The target, a molybdopterin synthase sulfur carrier subunit from Oceanospirillales: MINVLFFARLKDQIGQAELSLDNEFAGKTVAELQQVLIVQGMVALQDRSIRIALNQNFCEPDAVIKGGDEIAFMPPVTGG

The starting antibody Fv: VH: EVQLVESGGGVVQPGGSLRLSCAVSGFTVSDNNMHWVRQAPGKGLDWVSLISSNGGNTYYADSVKGRFTISRDSSKNSLYLQMNSLRTEDTALYYCAKLLVISKLQISGVLAIWGQGTMVTVSS VL: DIQMTQSPSSLSASVGDRVTITCRASQSIGLNLNWYQQKPGKAPKLLIYVANILKSGVPSRFSGSGSGTDFTLTISSLQPEDFATYYCQQGYSTSYTFGPGTKVDIK

Predicted structure:
């Protein structure tokens, strides 16, 4: 399983704090996952100020997801 | 294992009726958006109908509106297409199909799992 | 309804060739474009969804690109098992319209 976490106001905007994914996304990039979530209606993820962490380390959009990974989406907490 | 098996096709005269079935295994039919898509012999793919998982809302292509009815039966884990007032242009292989689902997310419009189809021939 | 067109309607190619198929929507559909492969006597198989995301199990020689109204499917090095008909399909709104298909034949 792959776990996706939505922090701070993303939790409220999306309506859930987390999402578990199956192996369809193993081998795909963080950018590809983000694209699917946006198309599915999580439009809050379009905000360019959102940071992404893969297994608690900030990552580039081309980082590859593996089974068991955790991806966190985090907005700027302090407004800037 | 996810499997979709269509049945109920056959030969019918114009104006006649047929009821197609899609037996679903490996998932619950009522928890998923389910589609019918058809393909006339030697022709392309033609979307027919959708029943949504939430609320059971139904949608139809203009060419079949008023003549076809999509439905499901959770107790039999099956999808149905009631086809009335059939025309020769309804002759096709009819597929049932299921959306790509990633955990609890159904990816709208993306048809990932298809049956093998059941043939409907409308001729006099 | 959103009309979908494909080009070319058919092509002949050899194993190892690079193949490019285009798809156009009659209005912007954003990234909501899917590609399917169909071999004779078989159900369609999803290759690419959301314009450019490869379905699990599909070989990496397949790729998709485009947004808005113009989209492309590319096969970087055609293999014997890739001779099939390819359909684009808009996933934006109901009627979920398919393109007319592109047949890829052995040269």

Binder residues are marked HC (heavy chain) or LC (light chain), unmarked residues are the target's, and numbering runs sequentially along each chain. At the outset, HC CDR3 lies across Leu19, Ser20, Leu21, Phe25, Gln40 and Met42, while LC CDR2 and its neighbours meet Glu24, Lys28 and the helix bearing Glu32, Gln35 and Val39. Every structure and effect here is computed, not measured. Each design is compared with the parent, the best so far.

Is binding enhanced by HC Ile102Pro?

Prediction: Yes, greatly, and this becomes the parent. The CDR3 isoleucine rests against Leu21, Glu24 and Phe25, whereas proline only grazes the Leu19 to Leu21 strand. Hydrogen bonds to Ser20 and Gln35 go, but HC Val101 and LC Tyr49 reach Phe25. Proline's constrained backbone may shape the loop so that its neighbours fit better.

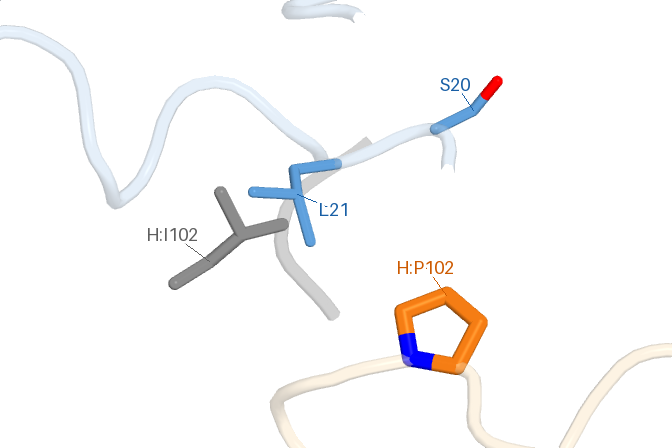
HC Ile102Pro near Ser20 and Leu21, with the old binder laid onto the new pose, the old side chain gray, the new orange and target residues blue. These views use one predicted model apiece and draw its polar contacts as dashes; the text goes by what most predictions agree on, which may be fewer bonds.

Could you tell me whether HC Ser108Thr is likely to hurt the interaction?

Prediction: No, it probably stays the same, and we keep the parent. Threonine hydrogen-bonds to Gln40 where serine simply leans on it, but HC Leu105 loses that residue, perhaps cancelling the gain.

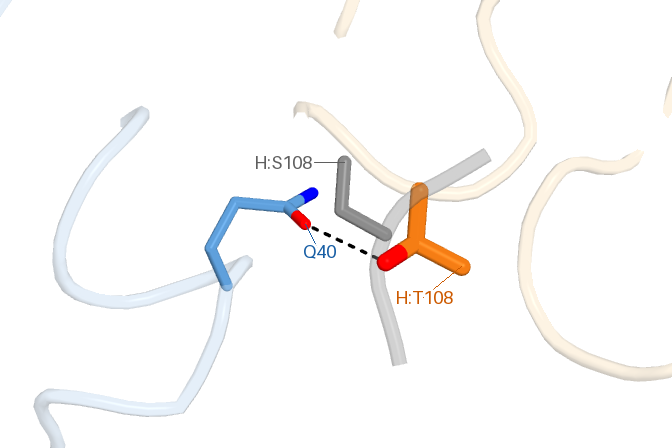
HC Ser108Thr beside Gln40.

Does HC Val101Ile retain less affinity than the parent?

Prediction: No, about the same, so the parent stays. Valine touches Phe25 and Gln40, while the longer isoleucine touches Leu19, Leu21 and Phe25. Contacts seem to be traded rather than added.

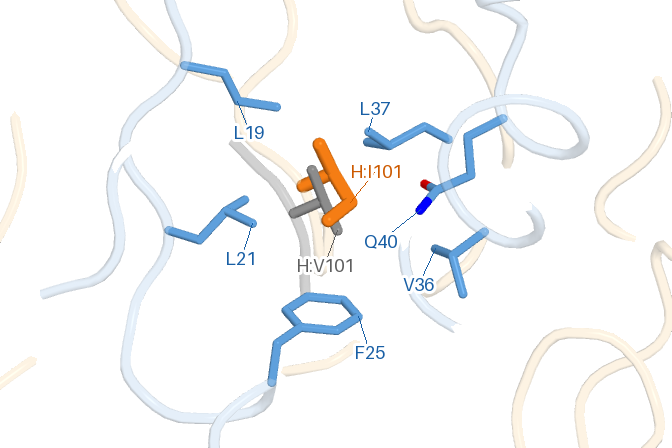
HC Val101Ile among Leu19, Leu21, Phe25, Val36, Leu37 and Gln40.

Is this a worse binder after LC Val50Leu?

Prediction: Yes, far worse. This CDR2 valine sits against Gln35, Val36 and Val39. Leucine keeps the valines but loses Gln35, and LC Tyr49 comes away from Phe25. The helix apparently leaves too little room for a longer side chain.

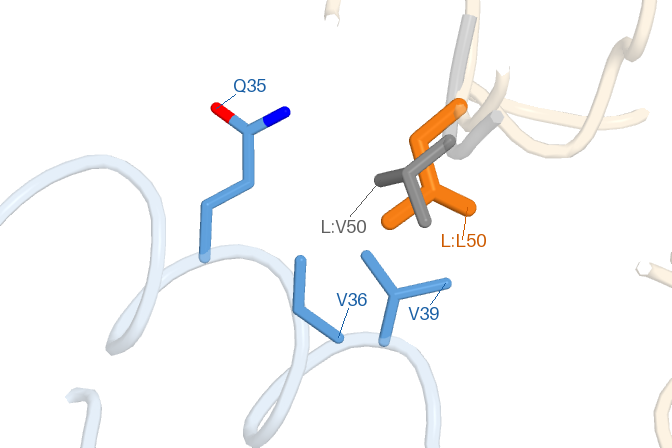
LC Val50Leu facing Gln35, Val36 and Val39.

Does LC Ile53Ser enhance binding?

Prediction: No, binding is diminished. Isoleucine lies along Lys28 and Glu32, whereas serine only brushes Lys28 and Val36. Charged residues have hydrocarbon stems, and serine is probably too small and polar to cover them.

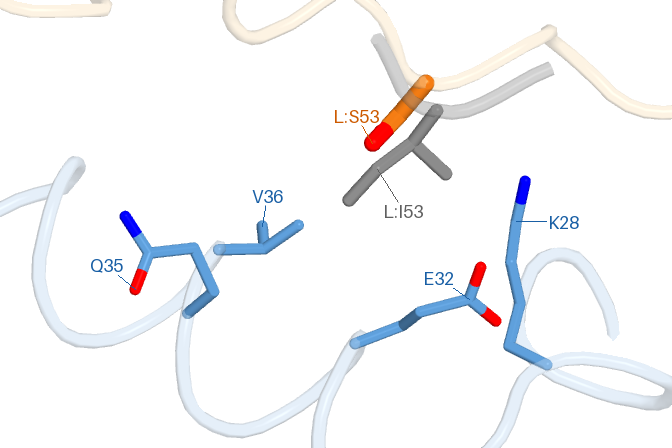
LC Ile53Ser near Lys28, Glu32, Gln35 and Val36.

Is HC Ser103Thr likely to hurt?

Prediction: No, it should help, and we have a new parent. Serine has no lasting contact, while threonine reaches Met42. HC Val101 and HC Pro102 also gain Leu19, and the HC Lys104 backbone bonds to Gln16. Those shifts also appear with LC Ile53Ser, so the added methyl group near Met42 is the likelier explanation.

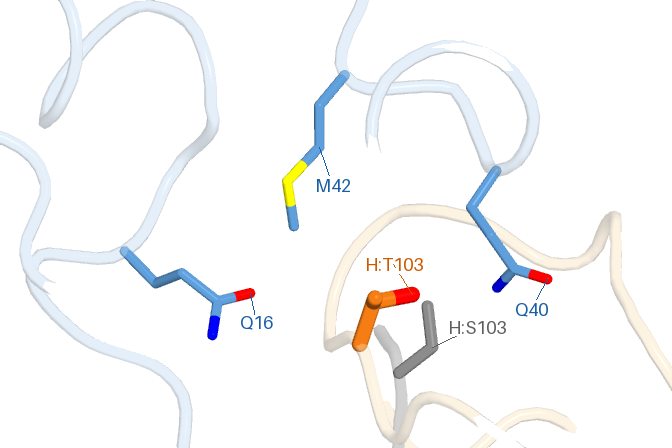
HC Ser103Thr with Gln16, Gln40 and Met42.

On this parent, does HC Ser108Thr retain less affinity?

Prediction: No, about the same, and serine stays. Either residue merely skims Val39, Gln40 and Gly41, leaving an extra methyl little to do.

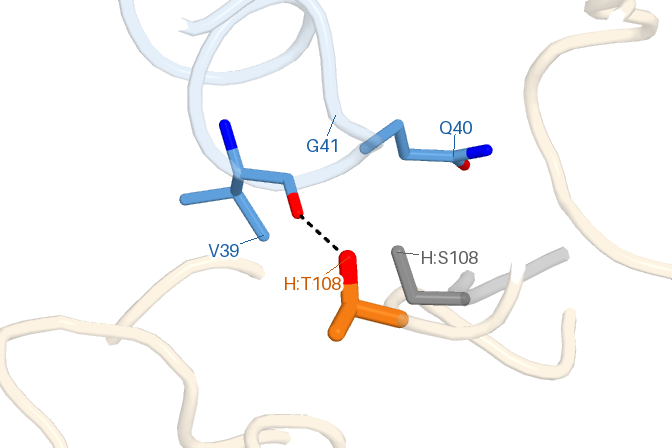
HC Ser108Thr near Val39, Gln40 and Gly41.

Does the antibody bind worse after LC Tyr49His?

Prediction: Yes, much worse. This framework tyrosine hydrogen-bonds to Glu24 and lies against Glu24, Phe25 and Val36. Histidine keeps only Val36, presumably because its smaller ring cannot span the acid and the hydrophobic surface together.

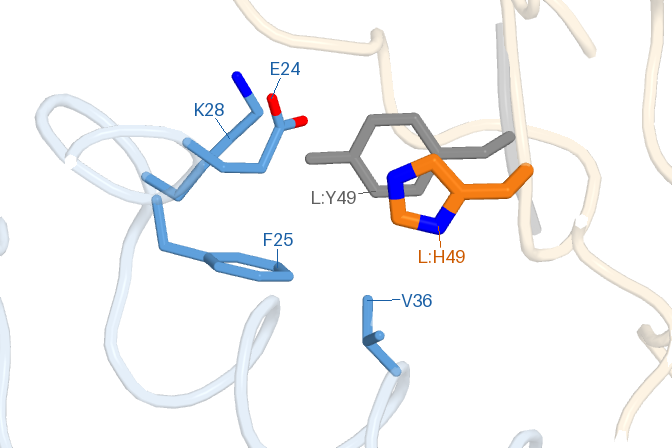
LC Tyr49His with Glu24, Phe25, Lys28 and Val36.

Is binding enhanced by HC Leu100Gly?

Prediction: No, it is greatly diminished. Leucine covers Glu24 and Phe25. Glycine removes that cover and may loosen CDR3, but the variant cannot be placed reliably on the target, so its contacts are unknown.

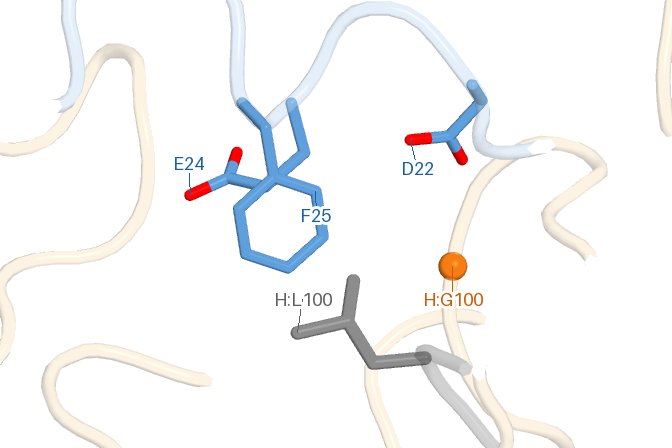
HC Leu100Gly laid onto the parent's pose, near Asp22, Glu24 and Phe25.

Would HC Asn32Tyr, Val101Ile, Leu105Ala and Val110Ile together hurt the interaction?

Prediction: No, they should help, and all are carried forward. HC Ile101 adds Val36 to its hydrophobic partners, and HC Ile110 rests against Gln40 in place of a backbone hydrogen bond. HC Ala105 gives up Gly15 and just grazes Ile14, while HC 32, in CDR1, has no stable contact either way. Fuller packing may explain the gain, but no mutation can claim it, and HC Val101Ile alone was neutral earlier.

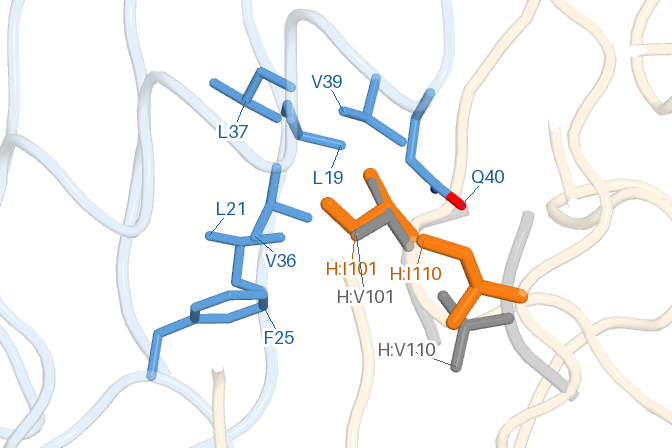
HC Val101Ile and Val110Ile with Leu19, Leu21, Phe25, Val36, Leu37, Val39 and Gln40.

Does HC Leu99Ser retain less affinity?

Prediction: No, it holds more and becomes the parent. Leucine, at the base of CDR3, touches Gln40, whereas serine makes no lasting contact, and HC Ile101 loses Val36. The contacts do not explain this gain.

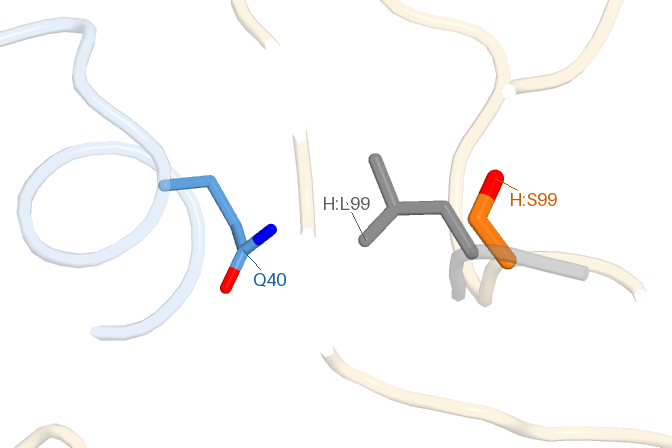
HC Leu99Ser near Gln40.

Is the binder worse after HC Thr103Ser with LC Asn32Tyr, Asn52Arg and Leu54Asp?

Prediction: Yes, worse. LC Tyr32 keeps Val39 and adds a hydrogen bond to Gln40, LC 52 stays out of steady contact, and LC Asp54 preserves the backbone bond to Lys28. However, HC 103 and HC Gln106 both lose Met42. Undoing the helpful threonine is a plausible cause, though not isolated here.

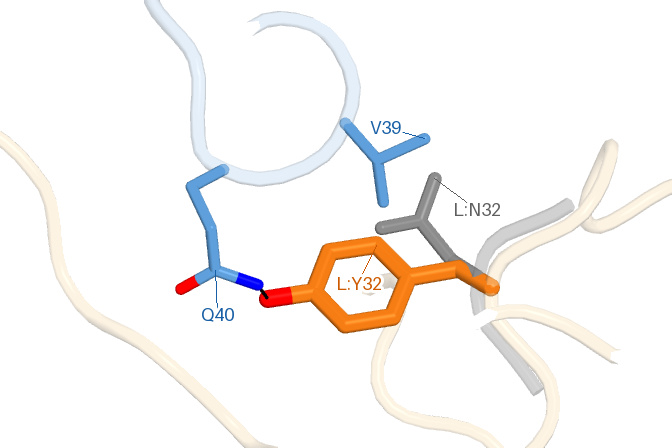
LC Asn32Tyr beside Val39 and Gln40.

Is binding enhanced by HC Gln106Pro and Ser108Thr with LC Asn52Ser and Ser95Pro?

Prediction: No, it is diminished. HC Gln106 hydrogen-bonds to the Ile14 backbone and touches Gln40, Gly41 and Met42. Proline, unable to donate a hydrogen bond, keeps only Gly41. HC Thr108 still bonds to Gln40, and neither LC position engages the target. Suspicion falls on the lost glutamine, without proof.

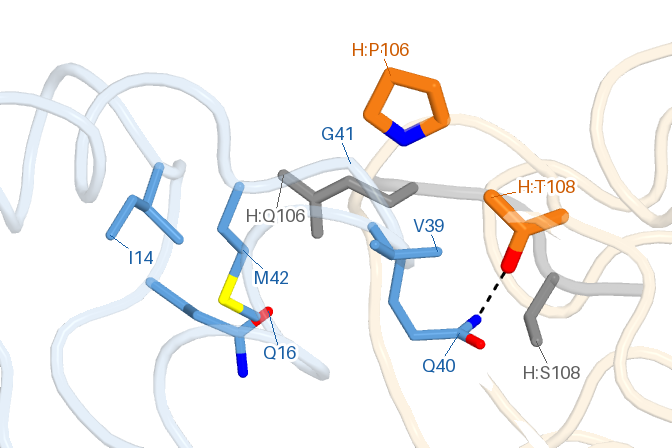
HC Gln106Pro and Ser108Thr with Ile14, Gln16, Val39, Gln40, Gly41 and Met42.

Are HC Pro102Tyr and LC Asn52Thr, Leu54Trp and Lys55His likely to hurt?

Prediction: Yes, severely. HC Tyr102 hardly reaches Leu19, which proline contacts, and HC Leu100 loses Phe25. LC His55 replaces the salt bridge to Glu24 with a hydrogen bond. LC Trp54 adds packing against Lys28, and LC Thr52 remains unengaged. A reshaped CDR3 and the lost charge pair could both contribute.

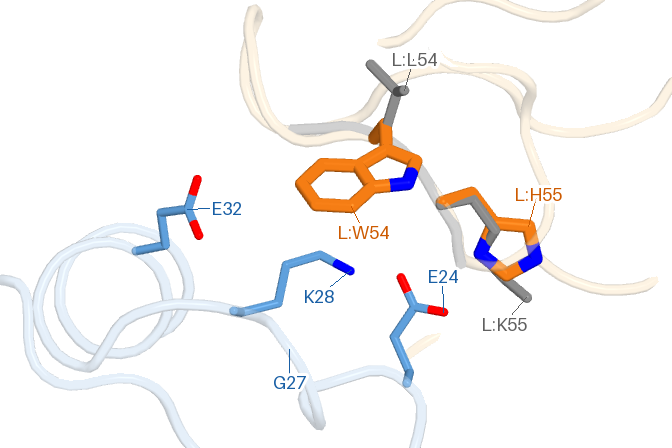
LC Leu54Trp and Lys55His with Glu24, Gly27, Lys28 and Glu32.

Do HC Pro102Trp, Thr103Ile and Gly109His with LC Ser56Phe leave less affinity?

Prediction: Yes, less. HC Trp102 keeps Leu19, HC Ile103 adds Gln40 to Met42, HC His109 hydrogen-bonds to Gln40, and LC Phe56 holds Glu24 as serine does. Yet HC Gln106 loses Gln40 and Met42. The added bulk may crowd the loop, though we cannot single out a mutation.

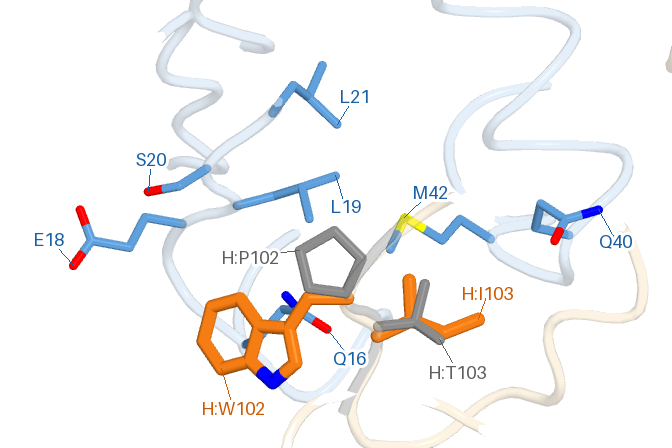
HC Pro102Trp and Thr103Ile with Gln16, Glu18, Leu19, Ser20, Leu21, Gln40 and Met42.

The best design overall carries HC Asn32Tyr, Leu99Ser, Val101Ile, Ile102Pro, Ser103Thr, Leu105Ala and Val110Ile. It has a confidently modelled interface and is predicted to bind far better than the starting antibody.

Its sequence: VH: EVQLVESGGGVVQPGGSLRLSCAVSGFTVSDYNMHWVRQAPGKGLDWVSLISSNGGNTYYADSVKGRFTISRDSSKNSLYLQMNSLRTEDTALYYCAKSLIPTKAQISGILAIWGQGTMVTVSS VL: DIQMTQSPSSLSASVGDRVTITCRASQSIGLNLNWYQQKPGKAPKLLIYVANILKSGVPSRFSGSGSGTDFTLTISSLQPEDFATYYCQQGYSTSYTFGPGTKVDIK

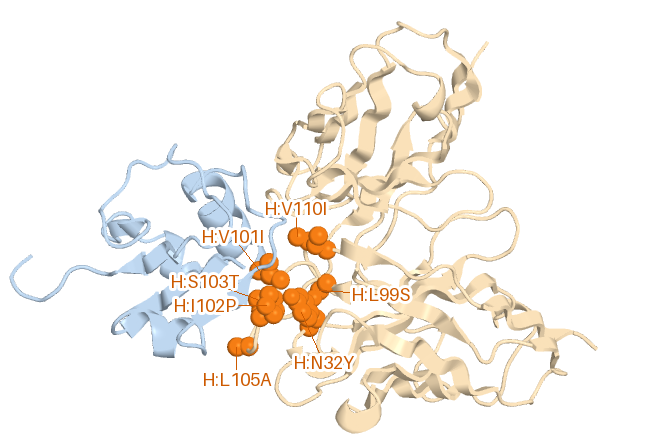
The final complex, target pale blue and binder pale orange, with side chains that differ from the start as orange spheres.

So what does this target want? The predictions favor hydrophobic cover for Leu19, Leu21 and Phe25, supplied by leucine at HC 100, valine or isoleucine at HC 101, and proline at HC 102. They favor threonine at HC 103 against Met42 and serine over leucine at HC 99, while HC 108 accepts serine or threonine. On the light chain, they favor tyrosine at LC 49 spanning Glu24, Phe25 and Val36, compact valine at LC 50 against the helix, and isoleucine at LC 53 along Lys28 and Glu32.

Evidence from combined mutations is weaker, but supports keeping HC Gln106 for the Ile14 backbone and LC Lys55 for Glu24, and avoiding large aromatics at HC 102. The clearer warnings are against shrinking HC 100, LC 49 or LC 53, lengthening LC 50, and expecting extra hydrogen bonds to Gln40 to improve predicted binding by themselves.